The target is a phasin family protein from Pseudomonadota.

Target sequence: MSDAGEKLVEFKRAWMDADTSYVGDIQKAGNDPSLVQEIDANWWRHQANWSMAATAALEKNSTEIQDLLRDAKQANDSIKAGRARAEEIGALVRKSSTAADALSKLLKAVAS

Starting nanobody, numbered sequentially along the chain: EVQLVESGGGLVQAGGSLRLSCVASGITDEDLTLAWYRQPPGNERDWVATINRYNTGYADSVKGRFTVSRDNAKNTLYLQMNSLEPEDTATYYCWDMWEDIWGQGTLVTVSS

The two are predicted to dock like this:
Amino acid sequence: MSDAGEKLVEFKRAWMDADTSYVGDIQKAGNDPSLVQEIDANWWRHQANWSMAATAALEKNSTEIQDLLRDAKQANDSIKAGRARAEEIGALVRKSSTAADALSKLLKAVAS
Amino acid sequence: EVQLVESGGGLVQAGGSLRLSCVASGITDEDLTLAWYRQPPGNERDWVATINRYNTGYADSVKGRFTVSRDNAKNTLYLQMNSLEPEDTATYYCWDMWEDIWGQGTLVTVSS
């Protein structure tokens, strides 16, 4: 697998996780406008990351880029918890936001 | 397997309006997230608008002029483009973000 292909997988995975959870999270958070805003902002940030990665060349590879990729993989892996209650959703959305941060840093490092 | 077919492009004078359609086949999910992108001649693809079940989002350059909508019964995504400017000249694509599948594009040319 090319180094570009490895990076692309993590961008898509993070967005797919956010998108899969989106409708259910919004429905469960319906009485909490702050939580709805967090869910929505997180989804849009992952959408931006994935769409930019899907249209960009991600072939640059360095030790810094490999470290950033490892961080994104770890953050993506940490999101797989249950979403039964609104309180749990907020914590998971904030973990997803950490993944979005890592992926945004990766995009910036690849572009430079 | 998802397939996307854009239509509705053409030549229009500045200040005019045009409605683009994207017919999706092979889709079974009402919550499908679809997006419009455009590629100006000699440039990269730029995000235009995205619709999900609860929200729409627009690039700053098109806010107030373009409206994205969809008809789930017809599996069709629309882009209503008003107050067109020559800078809107581009090939317009719809994109299925989940499947990472693009349509073939429809050309919009805006003359002054």

All structures here are computer models, and every effect on binding is predicted from them rather than measured.

How does W95I, in the binder's CDR3, compare with the starting design?

Result: It is a far poorer predicted binder. The original tryptophan rests against target W50, S51 and A54, whereas the mutant cannot be placed reliably on the target. Isoleucine is also hydrophobic, so the loss suggests that this helical surface needs a broad, flat ring.

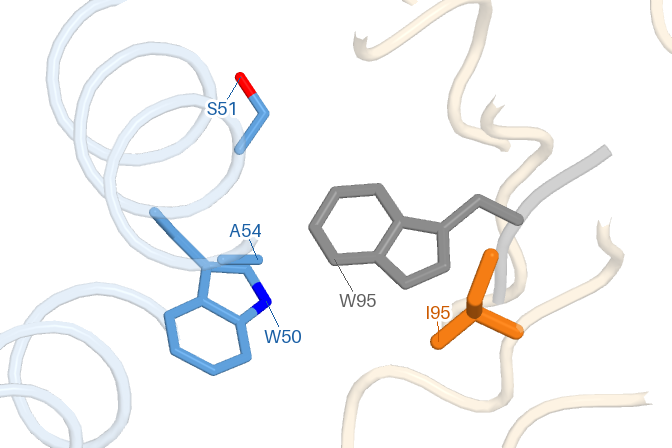
W95I beside target W50, S51 and A54, with the old side chain gray, the new one orange and target residues blue. Dashes in these pictures mark polar contacts in a single prediction; the discussion ignores those that don't recur across predictions.

What happens when the CDR3 replacements W95N and M97A are made together?

Result: Predicted binding is sharply reduced, and the pose becomes uncertain. Besides losing the ring at 95, the binder loses a methionine that lies against target W15, Q47 and W50 and hydrogen-bonds to W50 through its backbone. Both replacements remove nonpolar surface, and their effects cannot be separated.

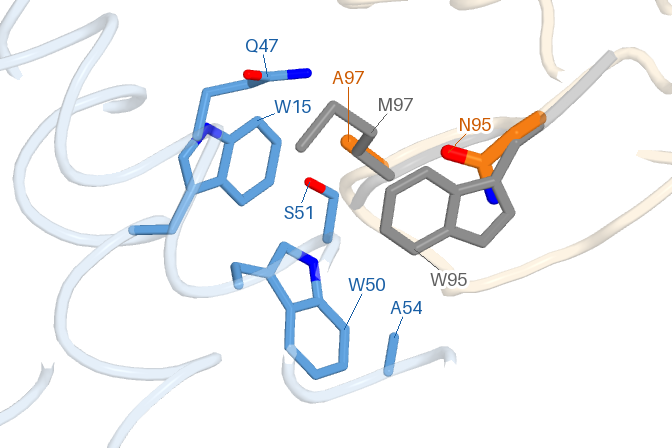
W95N and M97A laid onto the earlier pose, with target W15, Q47, W50, S51 and A54.

How does D31N, in CDR1, fare?

Result: The mutant underperforms in silico. The aspartate only grazes target V23, and the asparagine finds no lasting partner. Elsewhere, binder N55 gains contact with target W43 but loses its hydrogen bond to D40, so the cost may be indirect.

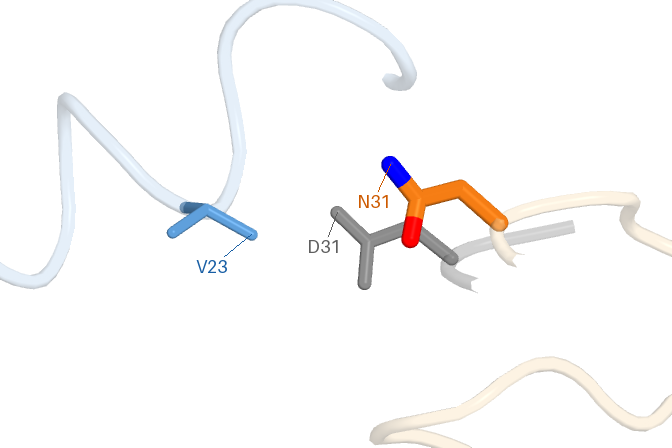
D31N near target V23.

What follows from pairing Y54A in CDR2 with E99Q in CDR3?

Result: By the model, this mutant is much less likely to bind, and its placement is unreliable. Binder Y54 covers target Y22, V23 and I26, a nonpolar patch that alanine is probably too short to span. E99 merely brushes target K12, but the loss of its charge may also contribute.

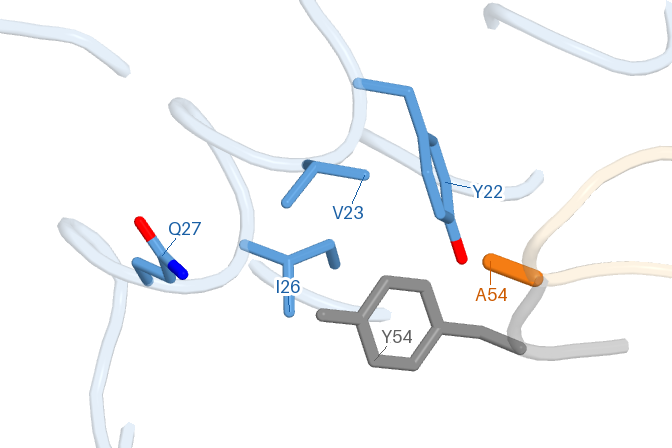
Y54A with target Y22, V23, I26 and Q27.

What does D100F, in CDR3, do?

Result: It greatly reduces predicted binding. The aspartate sits against target W50, which might seem a good partner for an aromatic ring, yet no dependable pose emerges with phenylalanine. The site may lack room for so large a side chain.

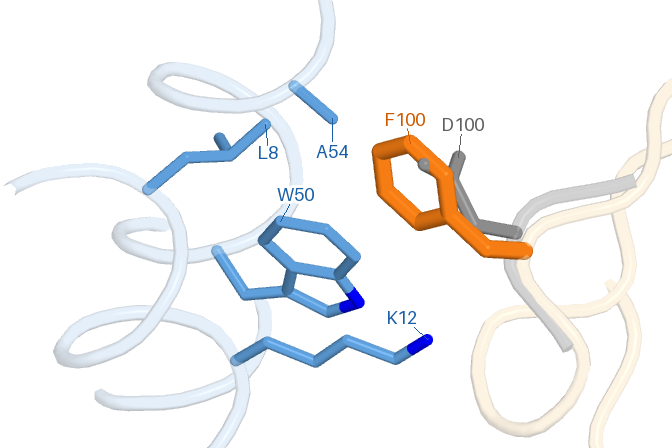
D100F laid onto the earlier pose, with target L8, K12, W50 and A54.

How does the binder respond to N52Y in CDR2 together with W98F in CDR3?

Result: It underperforms badly in silico, without settling into a clear pose. Binder N52 nestles against target Y22 and W43, where tyrosine may be too bulky. W98 spans target W15, M16, D19 and T20, with a backbone hydrogen bond to K12, and phenylalanine would offer less reach and no side-chain polarity. Either replacement could be responsible.

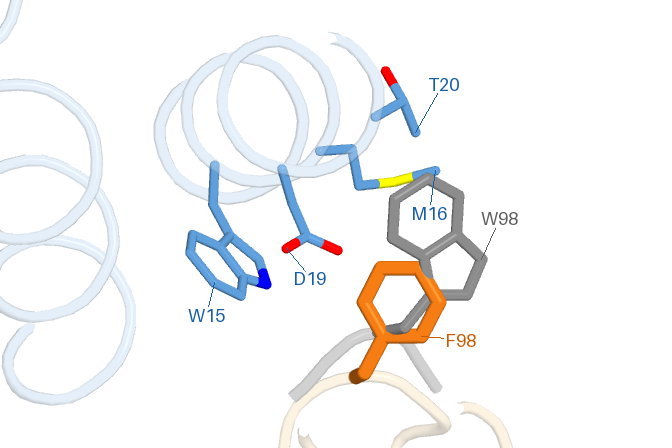
W98F with target W15, M16, D19 and T20.

What is the effect of N55Y, in CDR2?

Result: The mutant is a much poorer predicted binder. The asparagine hydrogen-bonds to target Y22 and D40, and with tyrosine the model finds no convincing arrangement. A compact polar group probably fits between these partners more easily than a long ring does.

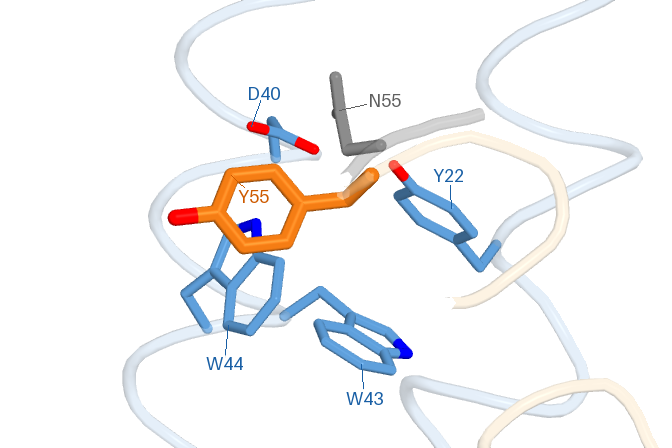
N55Y laid onto the earlier pose, with target Y22, D40, W43 and W44.

What comes of combining D31L in CDR1 with N52F in CDR2?

Result: Predicted binding is reduced, and the docking is uncertain. The binder gives up an aspartate at the fringe of target V23 and again brings a ring to the site beside target Y22 and W43. Crowding is plausible, but changing D31 alone has already proved costly, so the ring cannot take all the blame.

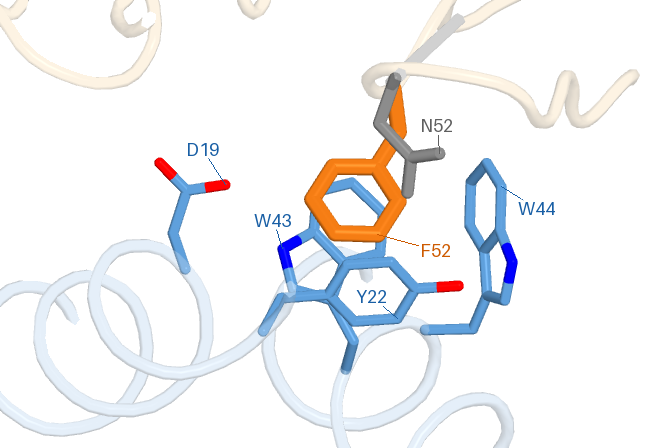
N52F with target D19, Y22, W43 and W44.

How does M97E, in CDR3, compare with the current lead, still the starting design?

Result: It is far less likely to bind, by the model, and has no reliable pose. Methionine supplies a flexible, nonpolar chain against target W15, Q47 and W50. Glutamate is similar in length, which points to the cost of burying a charge between tryptophans.

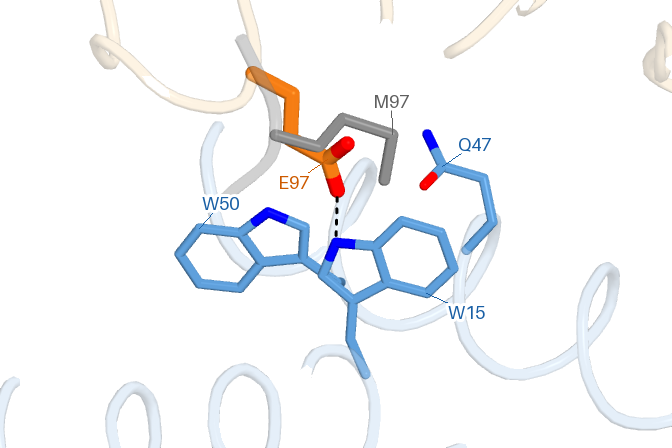
M97E with target W15, Q47 and W50.

What happens with N52W in CDR2 plus W95M in CDR3?

Result: The pair underperforms by a wide margin in silico and leaves the pose unresolved. It puts the largest side chain beside target Y22 and W43 while removing the ring that meets target W50, S51 and A54. Both crowding at 52 and poorer coverage at 95 fit the earlier mutants, though neither is isolated here.

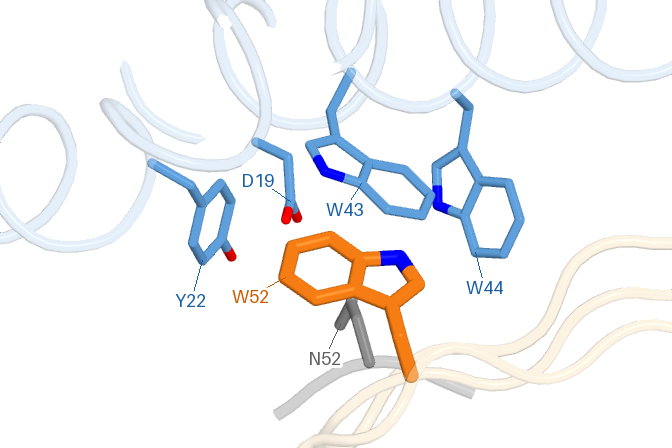
N52W with target D19, Y22, W43 and W44.

How do G57Y in CDR2 and M97D in CDR3 perform together?

Result: They give a far poorer predicted binder that cannot be docked with confidence. Aspartate, like glutamate, would bring a charge to the methionine's site among target W15, Q47 and W50. That could be enough to explain the loss, so little can be concluded about replacing the glycine that skims target W44.

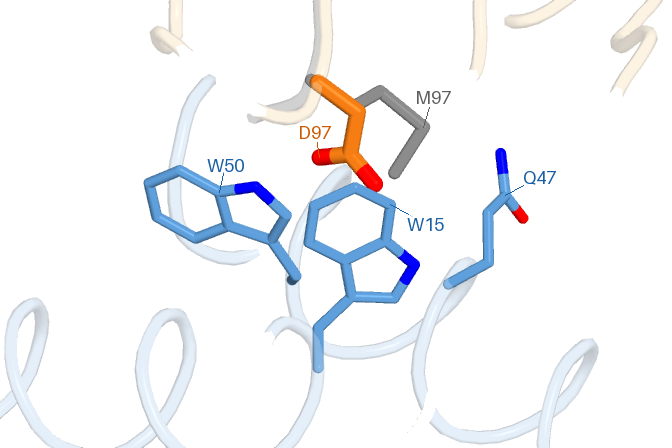
M97D laid onto the earlier pose, with target W15, Q47 and W50.

What is the effect of N52S in CDR2 combined with W98R in CDR3?

Result: Predicted binding is essentially unchanged, and the current lead stays. R98 keeps the backbone hydrogen bond to target K12 and the contacts with W15 and M16, and forms a salt bridge with D19. S52, however, only grazes target D19 and W43, where asparagine fits against Y22 and W43. Binder W47 and N55 pick up contacts with target aromatic residues, while N55 loses its hydrogen bond to D40. Gains and losses may be cancelling.

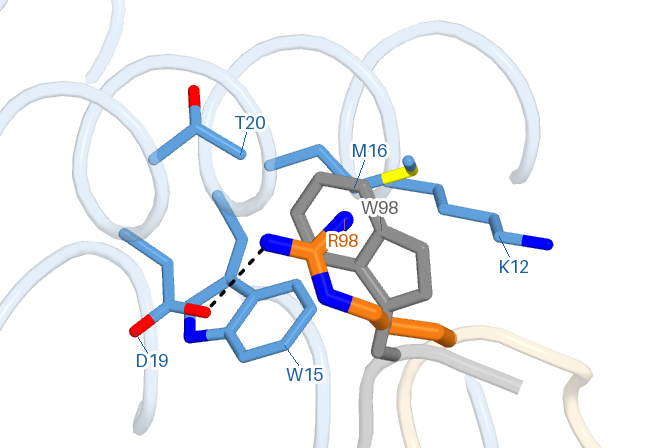
W98R with target K12, W15, M16, D19 and T20.

How does T50W, in the binder's CDR2, fare?

Result: By the model, binding becomes much less likely, with no trustworthy pose. The threonine tucks against target W43 and W44 and hydrogen-bonds to Q47. Tryptophan removes that hydroxyl and probably overfills a space already lined with large rings.

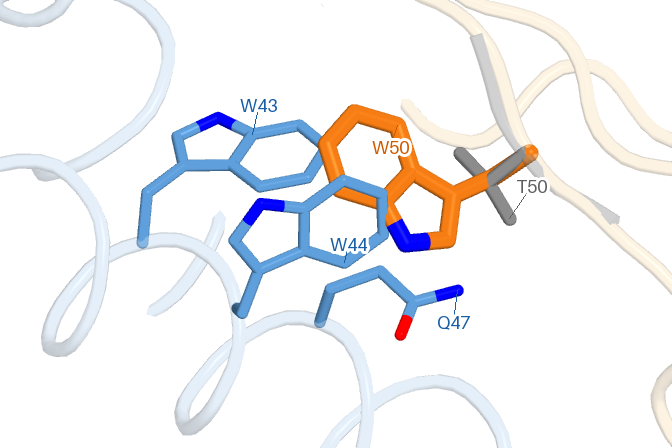
Binder T50W laid onto the earlier pose, with target W43, W44 and Q47.

What follows from Y54R in CDR2 together with W95F in CDR3?

Result: The mutant outperforms the starting design in silico and becomes the current lead. R54 keeps the tyrosine's contacts with target Y22 and I26, gives up V23, and adds a hydrogen bond to Y22 and a salt bridge with D40. Arginine seems suited to a nonpolar patch with an acid at its edge, since its stem can cover the patch while its tip reaches the charge.

F95 remains aromatic but lies against only target A54, losing W50 and S51. Binder N55 trades its hydrogen bond to target Y22 for one to W44, and binder D100 gains a salt bridge with target K12. The contacts point toward R54, but neither replacement is tested alone.

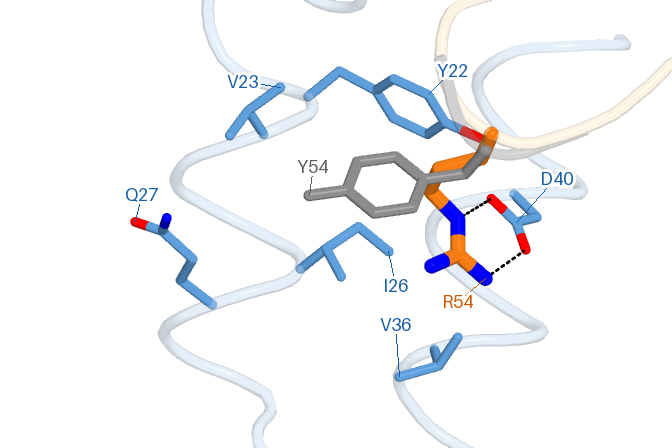
Y54R with target Y22, V23, I26, Q27, V36 and D40.

What does W98R do when it is the only replacement in this new lead?

Result: Predicted binding is improved, and W98R is carried forward. Like tryptophan, arginine lies along target W15 and M16 and keeps the backbone hydrogen bond to K12. It also forms a salt bridge with D19 and turns the contact with T20 into a hydrogen bond, while binder R53 gains contact with target Y22. N52S may have masked this benefit earlier, although the rest of the binder has also changed.

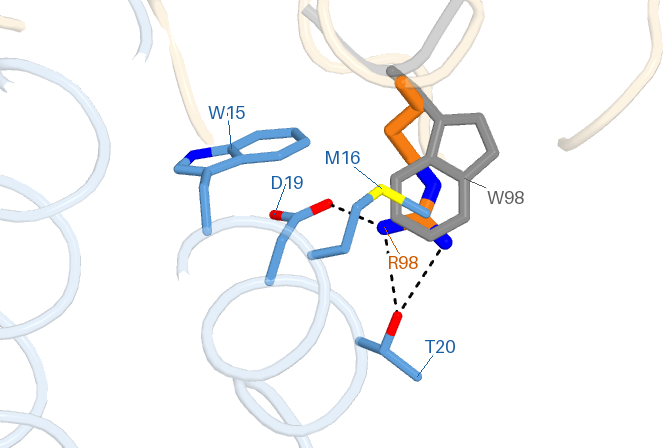
W98R with target W15, M16, D19 and T20.

How does N55R, in CDR2, compare with the current lead?

Result: It is a far poorer predicted binder. The asparagine's hydrogen bond to target W44 gives way to simple contact with that ring and a salt bridge with D40. Despite this and other new contacts, binder R54 loses its hydrogen bond to target Y22 and its contact with I26, and binder N52 slips off Y22. Neighboring arginines may compete for D40 and distort the loop.

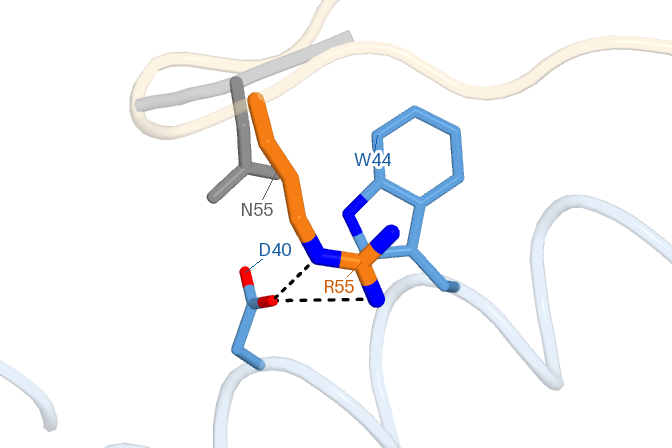
N55R with target D40 and W44.

What is the effect of E99V, in CDR3?

Result: The mutant underperforms severely in silico. Glutamate has only a glancing contact with target K12 and valine has no persistent one, so direct contacts do not explain the size of the loss. Binder Y37 loses contact with target S51 and T55, and R53 with Y22, while N52, N55 and F95 gain contacts. The glutamate may help set the loop's shape or charge balance.

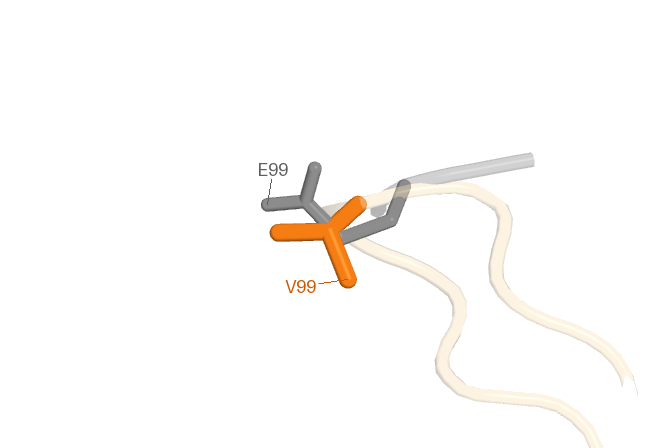
E99V, with no target residue close enough to be drawn.

What happens when N52S and N55R, both in CDR2, are combined?

Result: Predicted binding is greatly reduced. S52 keeps only target W43 of the asparagine's partners Y22, W43 and W44. R55 again pairs with target D40 and leans on W44, and binder R54 again loses its hydrogen bond to Y22 and its contact with I26. Binder R53 also leaves Y22. Shrinking position 52 does not offset the cost seen with N55R alone.

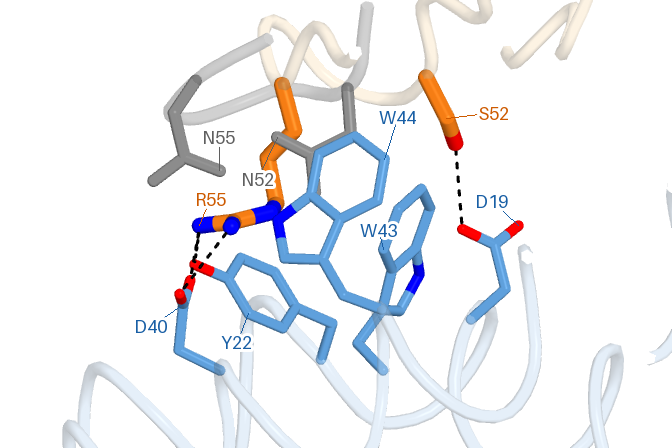
N52S and N55R with target D19, Y22, D40, W43 and W44.

How does D100S, in CDR3, fare?

Result: The mutant is a better predicted binder and becomes the current lead. Aspartate touches target K12 and W50 and forms a salt bridge with K12, whereas serine simply hydrogen-bonds to K12. Binder F95 gains contact with target W50, and R53 loses contact with Y22. A small, neutral side chain may let CDR3 settle closer to W50, which would also fit the loss with bulky phenylalanine.

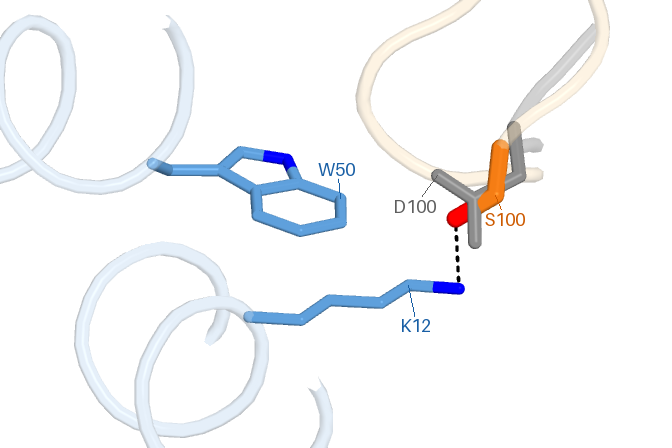
D100S with target K12 and W50.

The best design overall carries Y54R, W95F, W98R and D100S. It is a far better predicted binder than the start, and its interface is modelled with confidence.

Final sequence: EVQLVESGGGLVQAGGSLRLSCVASGITDEDLTLAWYRQPPGNERDWVATINRRNTGYADSVKGRFTVSRDNAKNTLYLQMNSLEPEDTATYYCFDMRESIWGQGTLVTVSS

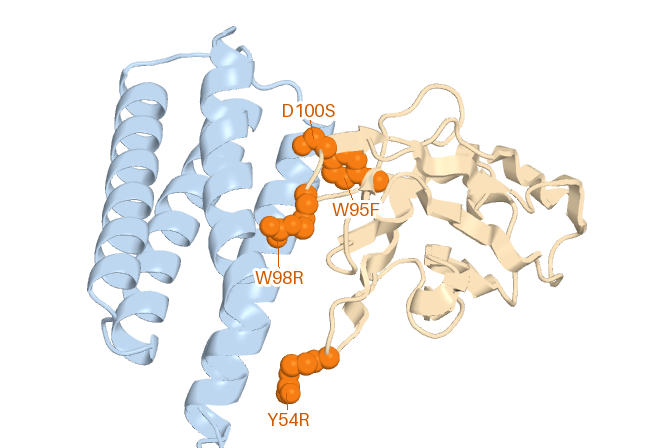
The final complex, with the target pale blue, the binder pale orange and side chains that differ from the start as orange spheres.

The predictions favor a binder that covers this target's aromatic helical face and pairs with the acids along it. In CDR3, they favor an aromatic ring at 95 against target W50 and A54, uncharged methionine at 97 among target W15, Q47 and W50, arginine at 98 reaching target D19, and a small polar residue at 100 beside target K12. In CDR2, they favor arginine at 54 spanning target Y22, I26 and D40, with compact T50, N52 and N55 against the target's aromatic residues. Binder T33, Y37, R45, W47, R53 and W102 complete the modelled interface but are not varied.

The predictions disfavor bulky side chains at binder positions 50, 55 and 100, and probably at 52, along with an acid at 97 or a non-aromatic residue at 95. They also favor keeping binder D31 and E99 despite their marginal contacts, and avoiding a new salt bridge that comes at the expense of a neighbor's fit.